# Changing a minibinder against a flagellar brake protein

The target is a flagellar brake protein from Pseudomonadota.

Target sequence: MAENSASQQNPEFKADAANIDKQKMSLERLGLAIGDLLTVETVSPKRKLNTKLIGFLSGHSILVASPTTGGKDVVLEQSTPLTVRGMVRNQAYAFSTRVVYRSWQPYGYYHLAFPSEMVTVEVRKTSRVTVNLPAVIDSEFDIGRDEWPKSAVVQDLSTNGAGLLSRQILGEKDHEIRLKLNLSISDIHRTIELPCVIRNGLVVDKSSGSHYLFGVEFENATSADRLTIASFLYEIDGDH

Starting binder: SFFSEEALAWARYIIQEFPDDEDNEDSDDALLANIREAEKPFGSSENFLRGLESEGVDEDSPFYRRVRRIIRRR

Backbone model:
């Protein structure tokens, strides 16, 4: 039975048509600054262009630099409908607008209609949950000076993988390791052992010395193990 | 997490706003500009790539390879 992996990516703000809460968010409250990068999206044809905020006067217009692609200015016709998207203070935003006027003196810039409402676009939460779980790591491949088993702390966990922090070298990319966890779900303790493949690693220097961060992907986890992880994550993440 | 909330928010934003099926020249230019902004709280392009991995992007994925390719266009 094949899992449709494409569905994991469908909920990216593309399904935002069903999320139309217009809770009177105003542009003035976003905290935009002069020079902030804005992504401008046209409709027909659909294009993503770069521009920068020059400024705005509430109730009148938003001023942006001439949009560019490939280092070349893109001319937008009057009344062209646009979606403007950006990121400020950990918050993604979007608003619909249109070209009101193009000025080419003393340089090229555009007046966009000042939006009466804007959509705050929530960045989709990953399925990964921040945790702090002791873990025991084992492997058939010797590396570093320490003998197996080694210790790590799981710092994030999903049903497909984990981020591990260790003071010991666990392996290199593509090395196989086994991750042993004890999870507590509603006072029921379950010990699971998960075959993993190391996908990346990083040395993180801290005042207390070097630490090693490893991203691992679970390989051939059983349905029971996946359900156990999912249940654990739902319980700890559901009270956010 | 090793990265700040600001950095991770930028990584999530990049992942969600530049999906794989928009791999074209216009989208690549927009993506590069946004990567340059996202890199700031990470301190480097390499750290930004690690942030993407931390947020669940497989380094063998088409998206990750696209980002690496675009970063190298400097």
């Amino acid at each position: 039975m094949a899992e449709n992996s494409a569905s994991q990516q469908n909920p990216e703000f593309k399904a935002d048509a069903a999320n139309i809460d217009k809770q009177k968010m105003s542009l003035e409250r976003l905290g935009l600054a002069i020079g902030d990068l804005l992504t401008v999206e046209t409709v027909s044809p659909k294009r993503k262009l770069n521009t920068k905020l020059i400024g705005f006067l509430s109730g009148h217009s938003i001023l942006v630099a001439s949009p560019t692609t490939g280092g070349k200015d893109v001319v937008l016709e009057q009344s062209t409908p646009l979606t403007v998207r950006g990121m400020v203070r950990n918050q993604a935003y979007a608003f619909s607008t249109r070209v009101v006027y193009r000025s080419w003196q003393p340089y090229g810039y555009y007046h966009l209609a000042f939006p009466s409402e804007m959509v705050t676009v929530e960045v989709r939460k990953t399925s990964r949950v921040t945790v702090n779980l002791p873990a025991v790591i084992d492997s058939e491949f010797d590396i570093g000076r320490d003998e197996w088993p080694k210790s790590a702390v799981v710092q994030d966990l999903s049903t497909n993988g984990a981020g591990l922090l260790s003071r010991q070298i666990l392996g290199e990319k593509d090395h196989e390791i086994r991750l042993k966890l004890n999870l507590s779900i509603s006072d029921i303790h379950r010990t699971i052992e998960l075959p993993c493949v190391i996908r990346n690693g990083l040395v993180v220097d801290k005042s207390s010395g070097s630490h090693y961060l490893f991203g691992v992907e679970f390989e051939n986890a059983t349905s029971a193990d996946r359900l156990t992880i999912a249940s654990f994550l739902y319980e700890i993440d559901g009270d956010h | 997490s090793f990265f700040s909330e600001e950095a991770l928010a930028w990584a999530r934003y990049i992942i969600q706003e530049f999906p794989d099926d928009e791999d074209n020249e216009d989208s690549d230019d927009a993506l590069l500009a946004n990567i340059r902004e996202a890199e700031k709280p990470f301190g480097s392009s390499e750290n930004f790539l690690r942030g993407l991995e931390s947020e669940g992007v497989d380094e063998d994925s088409p998206f990750y390879r696209r980002v690496r390719r675009i970063i190298r266009r400097r």

Nobody has measured binding here; all structures and effects come from structure prediction.

## N34L

Swapped into the starting design, our reference, N34L leaves predicted binding about the same. Binder N34, in helix 2, rests against target L37 and hydrogen-bonds to T39. Leucine keeps only the L37 contact. The binder also shifts, giving its A9 and Y13 extra contacts that may compensate. The reference stands.

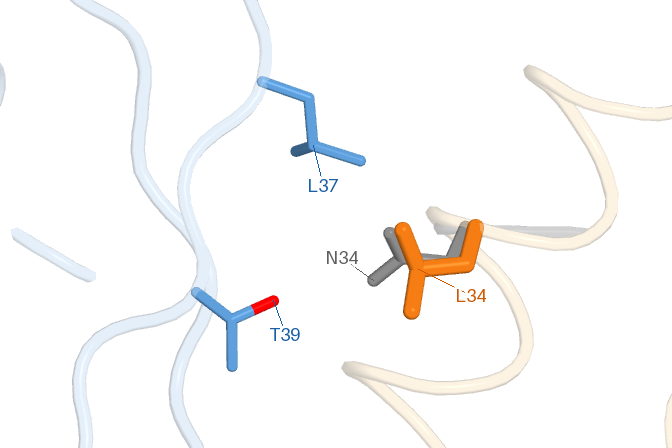
N34L beside target L37 and T39, with the old side chain gray, the new one orange and target residues blue. The close-ups each come from a single predicted structure, whose polar contacts are dashed; the text counts only contacts that most of the models share.

## R12T

Next is R12T, in helix 1: predicted binding improves. Arginine lies against target V123. Threonine keeps that contact while also touching and hydrogen-bonding to R124. The binder resettles, its E5 and L8 reach R124 too, and its Y13 hydrogen-bonds to the backbone of target G86. Removing a positive charge plausibly eases the approach to R124. This candidate becomes the reference.

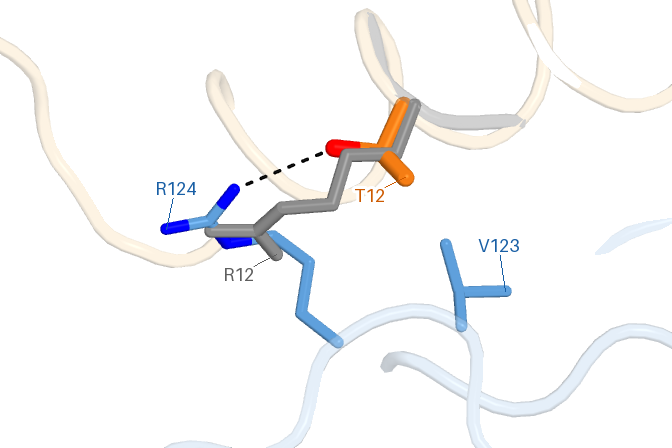
R12T with target V123 and R124.

## F18D

If the binder takes on F18D, its engagement will likely be badly impaired. F18 sits just after helix 1, against target K48. Aspartate might seem a natural partner for lysine, but the model cannot place this candidate reliably. The ring's nonpolar surface probably matters, so F18 stays.

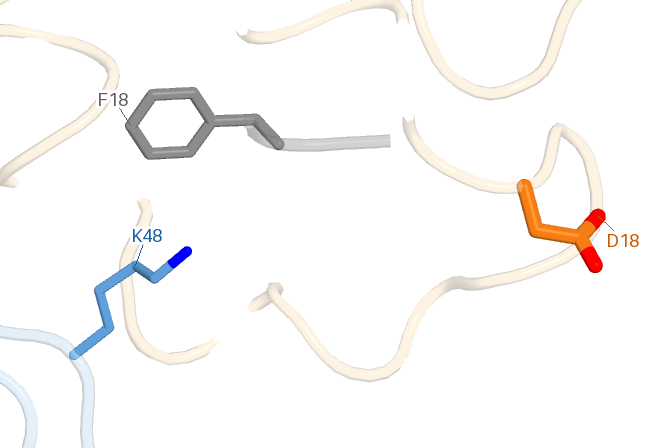
F18D laid onto the reference pose, beside target K48.

## E55D

Swapped into the reference, E55D sharply weakens predicted binding. Binder E55, in helix 3, forms a salt bridge with target R124. Aspartate keeps the charge but is one carbon shorter, and no dependable complex emerges. Reach may matter here, and the change is dropped.

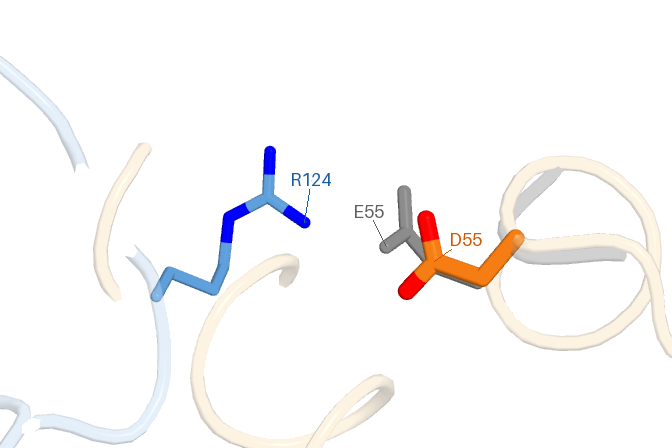
E55D laid onto the reference pose, near target R124.

## E17I

With E17I, in helix 1, computed binding is much worse. Both residues make the same backbone hydrogen bond to target K48, but the binder moves and its T12 no longer nestles against target R124. Losing an acid near target K48 and R85 could contribute, as could putting a beta-branched residue in a helix. E17 stays.

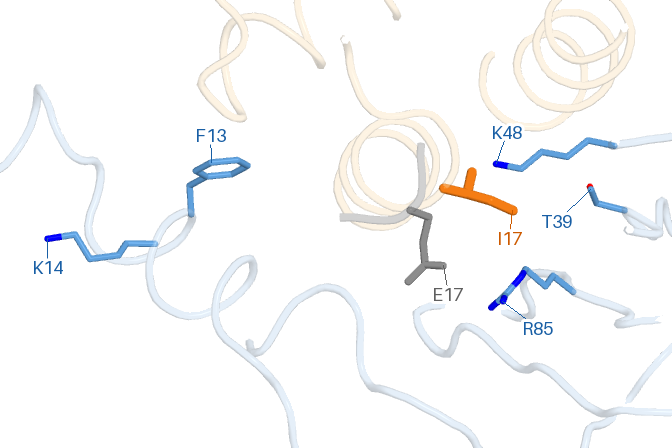
E17I among target F13, K14, T39, K48 and R85.

## D21N

Give the binder D21N and its engagement is expected to suffer severely. D21, in the loop after helix 1, only grazes target K14, yet the asparagine candidate has no trustworthy placement. So faint a contact doesn't explain the loss, though attraction to nearby target lysines might. D21 is kept.

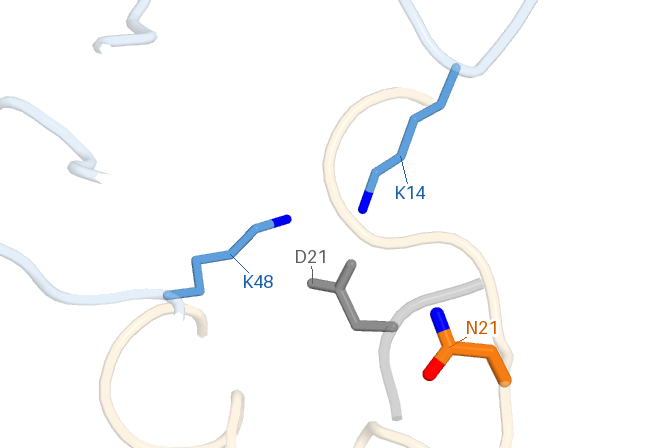
D21N laid onto the reference pose, near target K14 and K48.

## E5Y

Introduced into helix 1, E5Y greatly impairs modelled binding. Binder E5 pairs with target R124 and lies against T126 and R128. With tyrosine, the model finds no convincing arrangement. A bulky neutral ring seems a poor match for this arginine-rich spot, and the change is discarded.

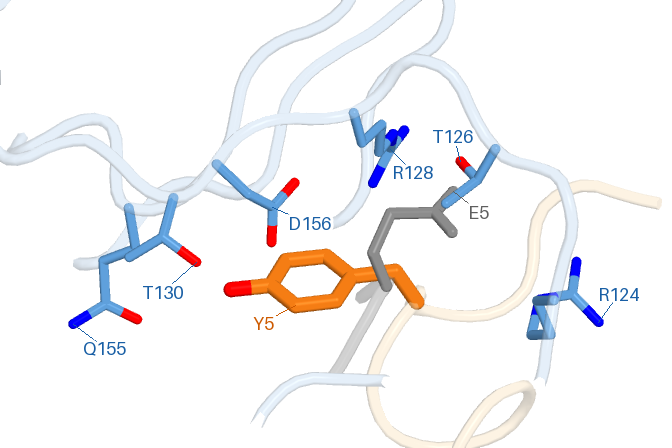
E5Y laid onto the reference pose, near target R124, T126 and R128.

## W10E

For W10E, predicted binding falls steeply. W10, in helix 1, rests on target M87, and the glutamate candidate cannot be positioned with confidence. A small charged group probably cannot replace tryptophan's broad contact with a nonpolar methionine. W10 stays.

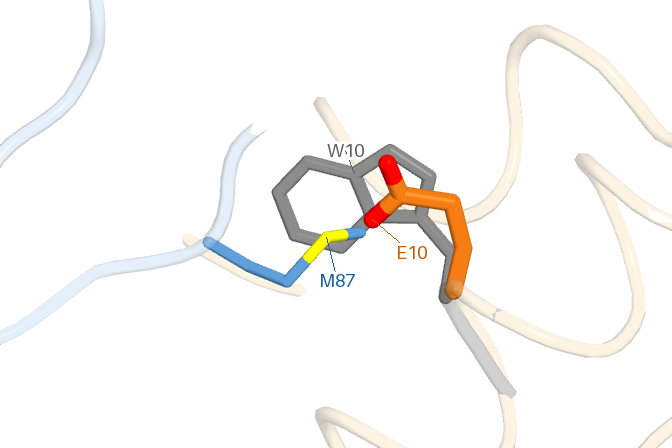
W10E laid onto the reference pose, beside target M87.

## E5A

If the binder carries E5A, its engagement will likely weaken. Alanine gives up the contacts with target R124, T126 and R128 and merely brushes N90. Binder Y13 also loses its hydrogen bond to target G86. The drop is smaller than with tyrosine, suggesting that losing the charge hurts and adding bulk hurts further. E5 stays.

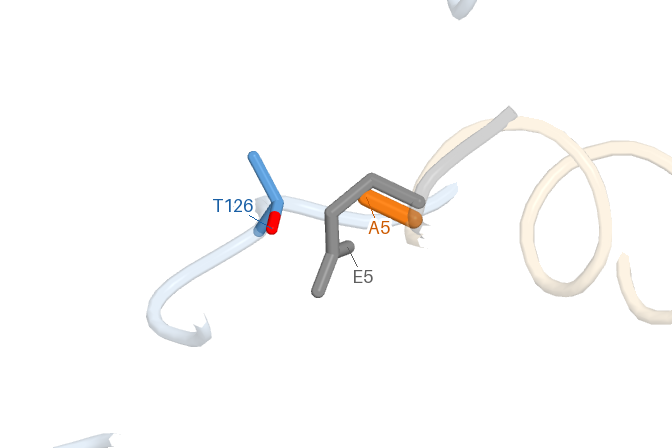
E5A near target T126.

## F42L

Placed in the reference, F42L reduces predicted binding. Neither residue at this helix 2 position touches the target consistently, but the binder repositions and its T12 stops resting against target R124. The effect looks indirect, perhaps through the binder's own packing. F42 is retained.

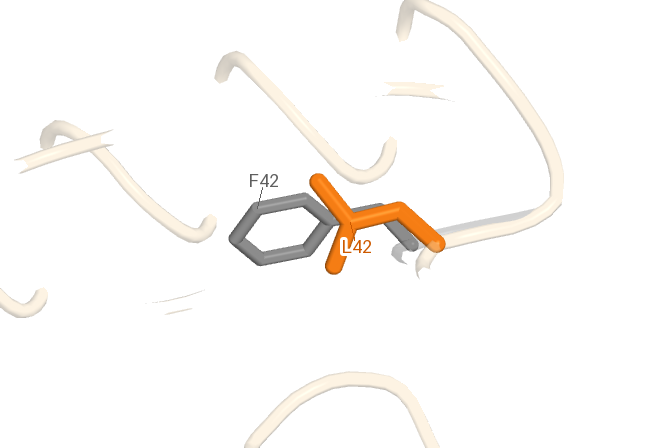
F42L, with no target residue close enough to draw.

## S27N

Now S27N, in helix 2: computed binding gets better. Serine just skims target K48, whereas the larger asparagine settles against it. That fuller contact presumably outweighs the loss of the hydrogen bond between binder Y13 and target G86. This candidate becomes the reference.

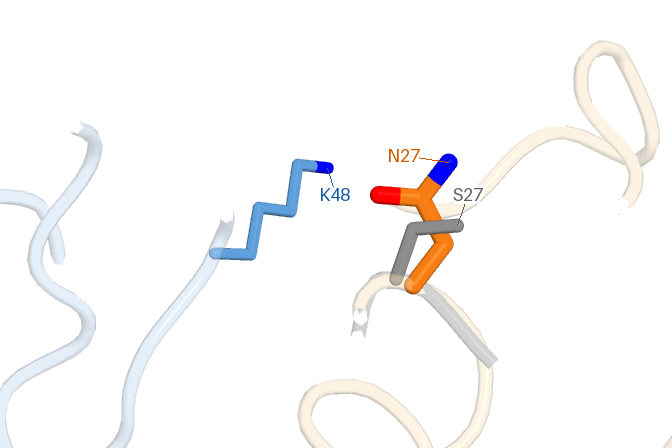
S27N beside target K48.

## E5D

With E5D, the binder's engagement will likely be preserved. In the current reference, E5 forms salt bridges with target R124 and R128, while aspartate only just reaches R128. Since alanine and tyrosine both did worse than their reference, negative charge here may count for more than the exact bridges. The reference keeps E5.

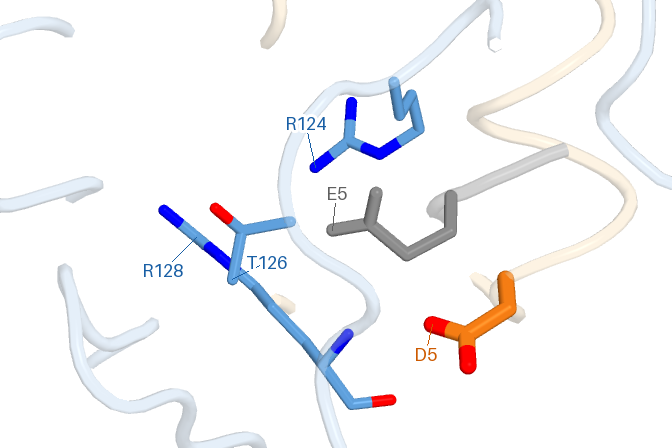
E5D with target R124, T126 and R128.

## E55Y

Swapped in, E55Y cuts predicted binding heavily. The salt bridge to target R124 becomes a glancing touch, and packing is lost between binder T12 and target R124 and between binder N34 and target L37. New contacts with target K48 don't make up for it. Taken with E55D, this suggests the position needs both charge and length. E55 stays.

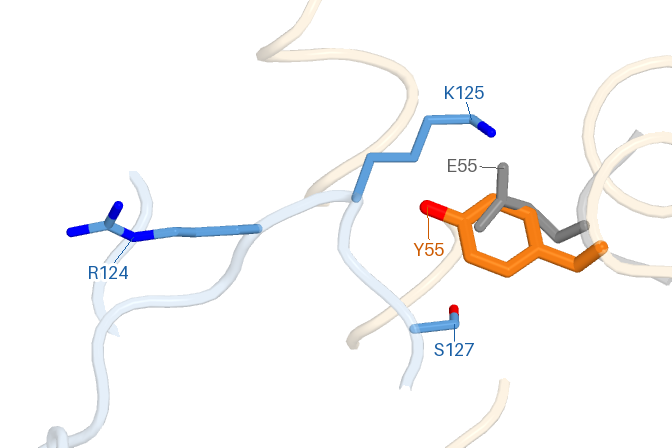
E55Y near target R124, K125 and S127.

## Q16M

For Q16M, in helix 1, modelled binding worsens greatly. Glutamine touches target A15 and hydrogen-bonds to the V123 backbone. Methionine instead lies against target A92, Y93 and A94, and the binder moves. Despite new polar contacts elsewhere, binder E5 loses both salt bridges and T12 its packing against target R124. Q16's hydrogen bond may hold the helix in register, and Q16 stays.

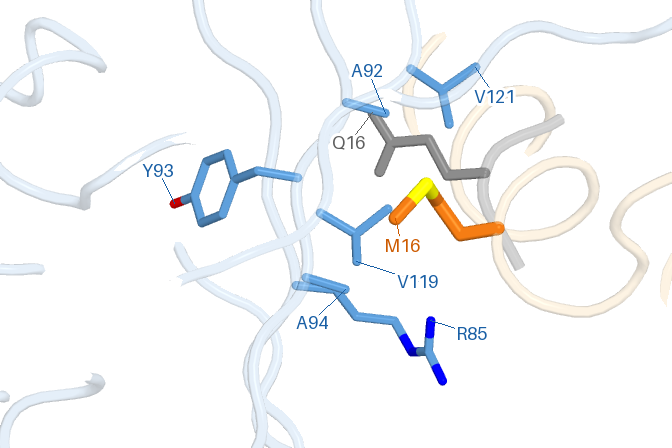
Q16M with target R85, A92, Y93 and A94.

## S1G

If the binder takes on S1G, its engagement is expected to hold. The N-terminal serine brushes target N200, and glycine is equally peripheral near R128, D156 and G163. Neither appears to contribute much, so the reference is unchanged.

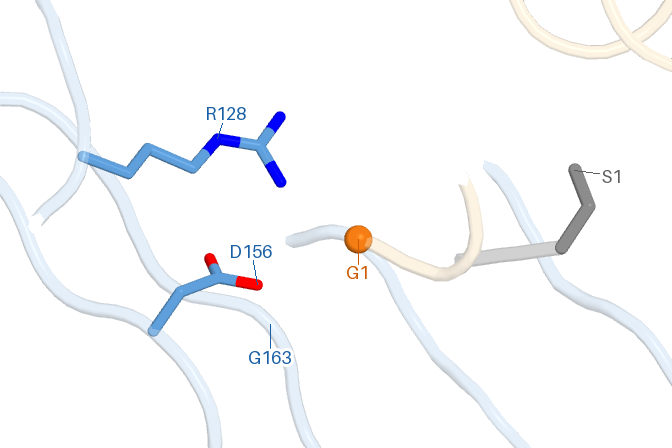
S1G near target R128, D156 and G163.

## P19K

Swapped into the loop after helix 1, P19K boosts predicted binding. Proline rests against target K14, while lysine makes no lasting contact. Binder E17 trades a hydrogen bond with the K14 backbone for one with target K48, and binder D21 gains a salt bridge to K48. Removing proline may free the loop to make these contacts. The change is kept.

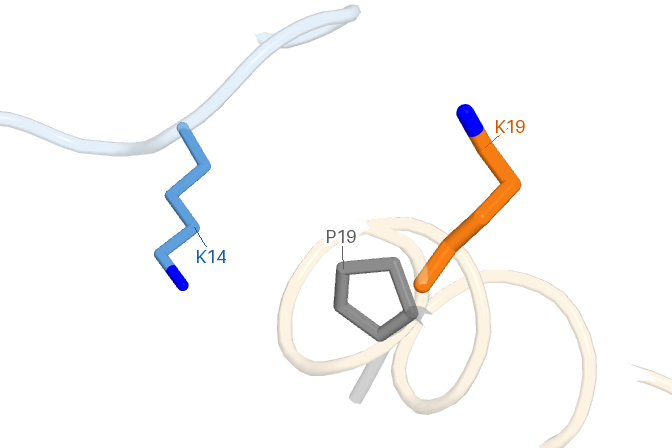
P19K near target K14.

## What the predictions favor

The best design combines R12T, S27N and P19K, and is predicted to bind far better than the start, with a confidently modelled interface.

Final binder: SFFSEEALAWATYIIQEFKDDEDNEDNDDALLANIREAEKPFGSSENFLRGLESEGVDEDSPFYRRVRRIIRRR

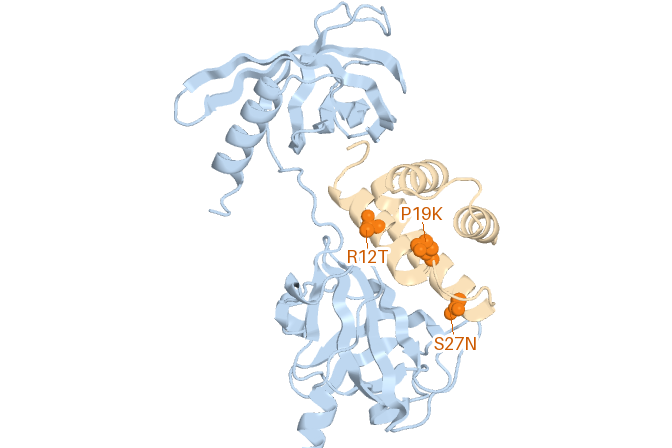
The whole final complex, with the target pale blue, the binder pale orange and the changed side chains as orange spheres.

Around target R124 and R128, the predictions favor an acid at binder position 5, glutamate's reach at 55, and small, polar threonine over arginine at 12. Alongside, binder Q16 supplies a hydrogen bond to the target V123 backbone, and aromatic W10 and Y13 cover target M87.

Around target K14 and K48, they favor keeping binder E17, F18 and D21, with asparagine at 27 and lysine over proline at 19. Binder D26 and D29 make polar contacts across target R47, N50, T69 and G70, though neither was varied. Positions 1 and 34 tolerated the changes tried.

The changes to avoid are neutralizing the acids at 5, 17, 21 or 55, shortening E55, replacing W10 or F18 with acids, and putting methionine at 16. Even F42, with no consistent target contact, is predicted to be worth keeping.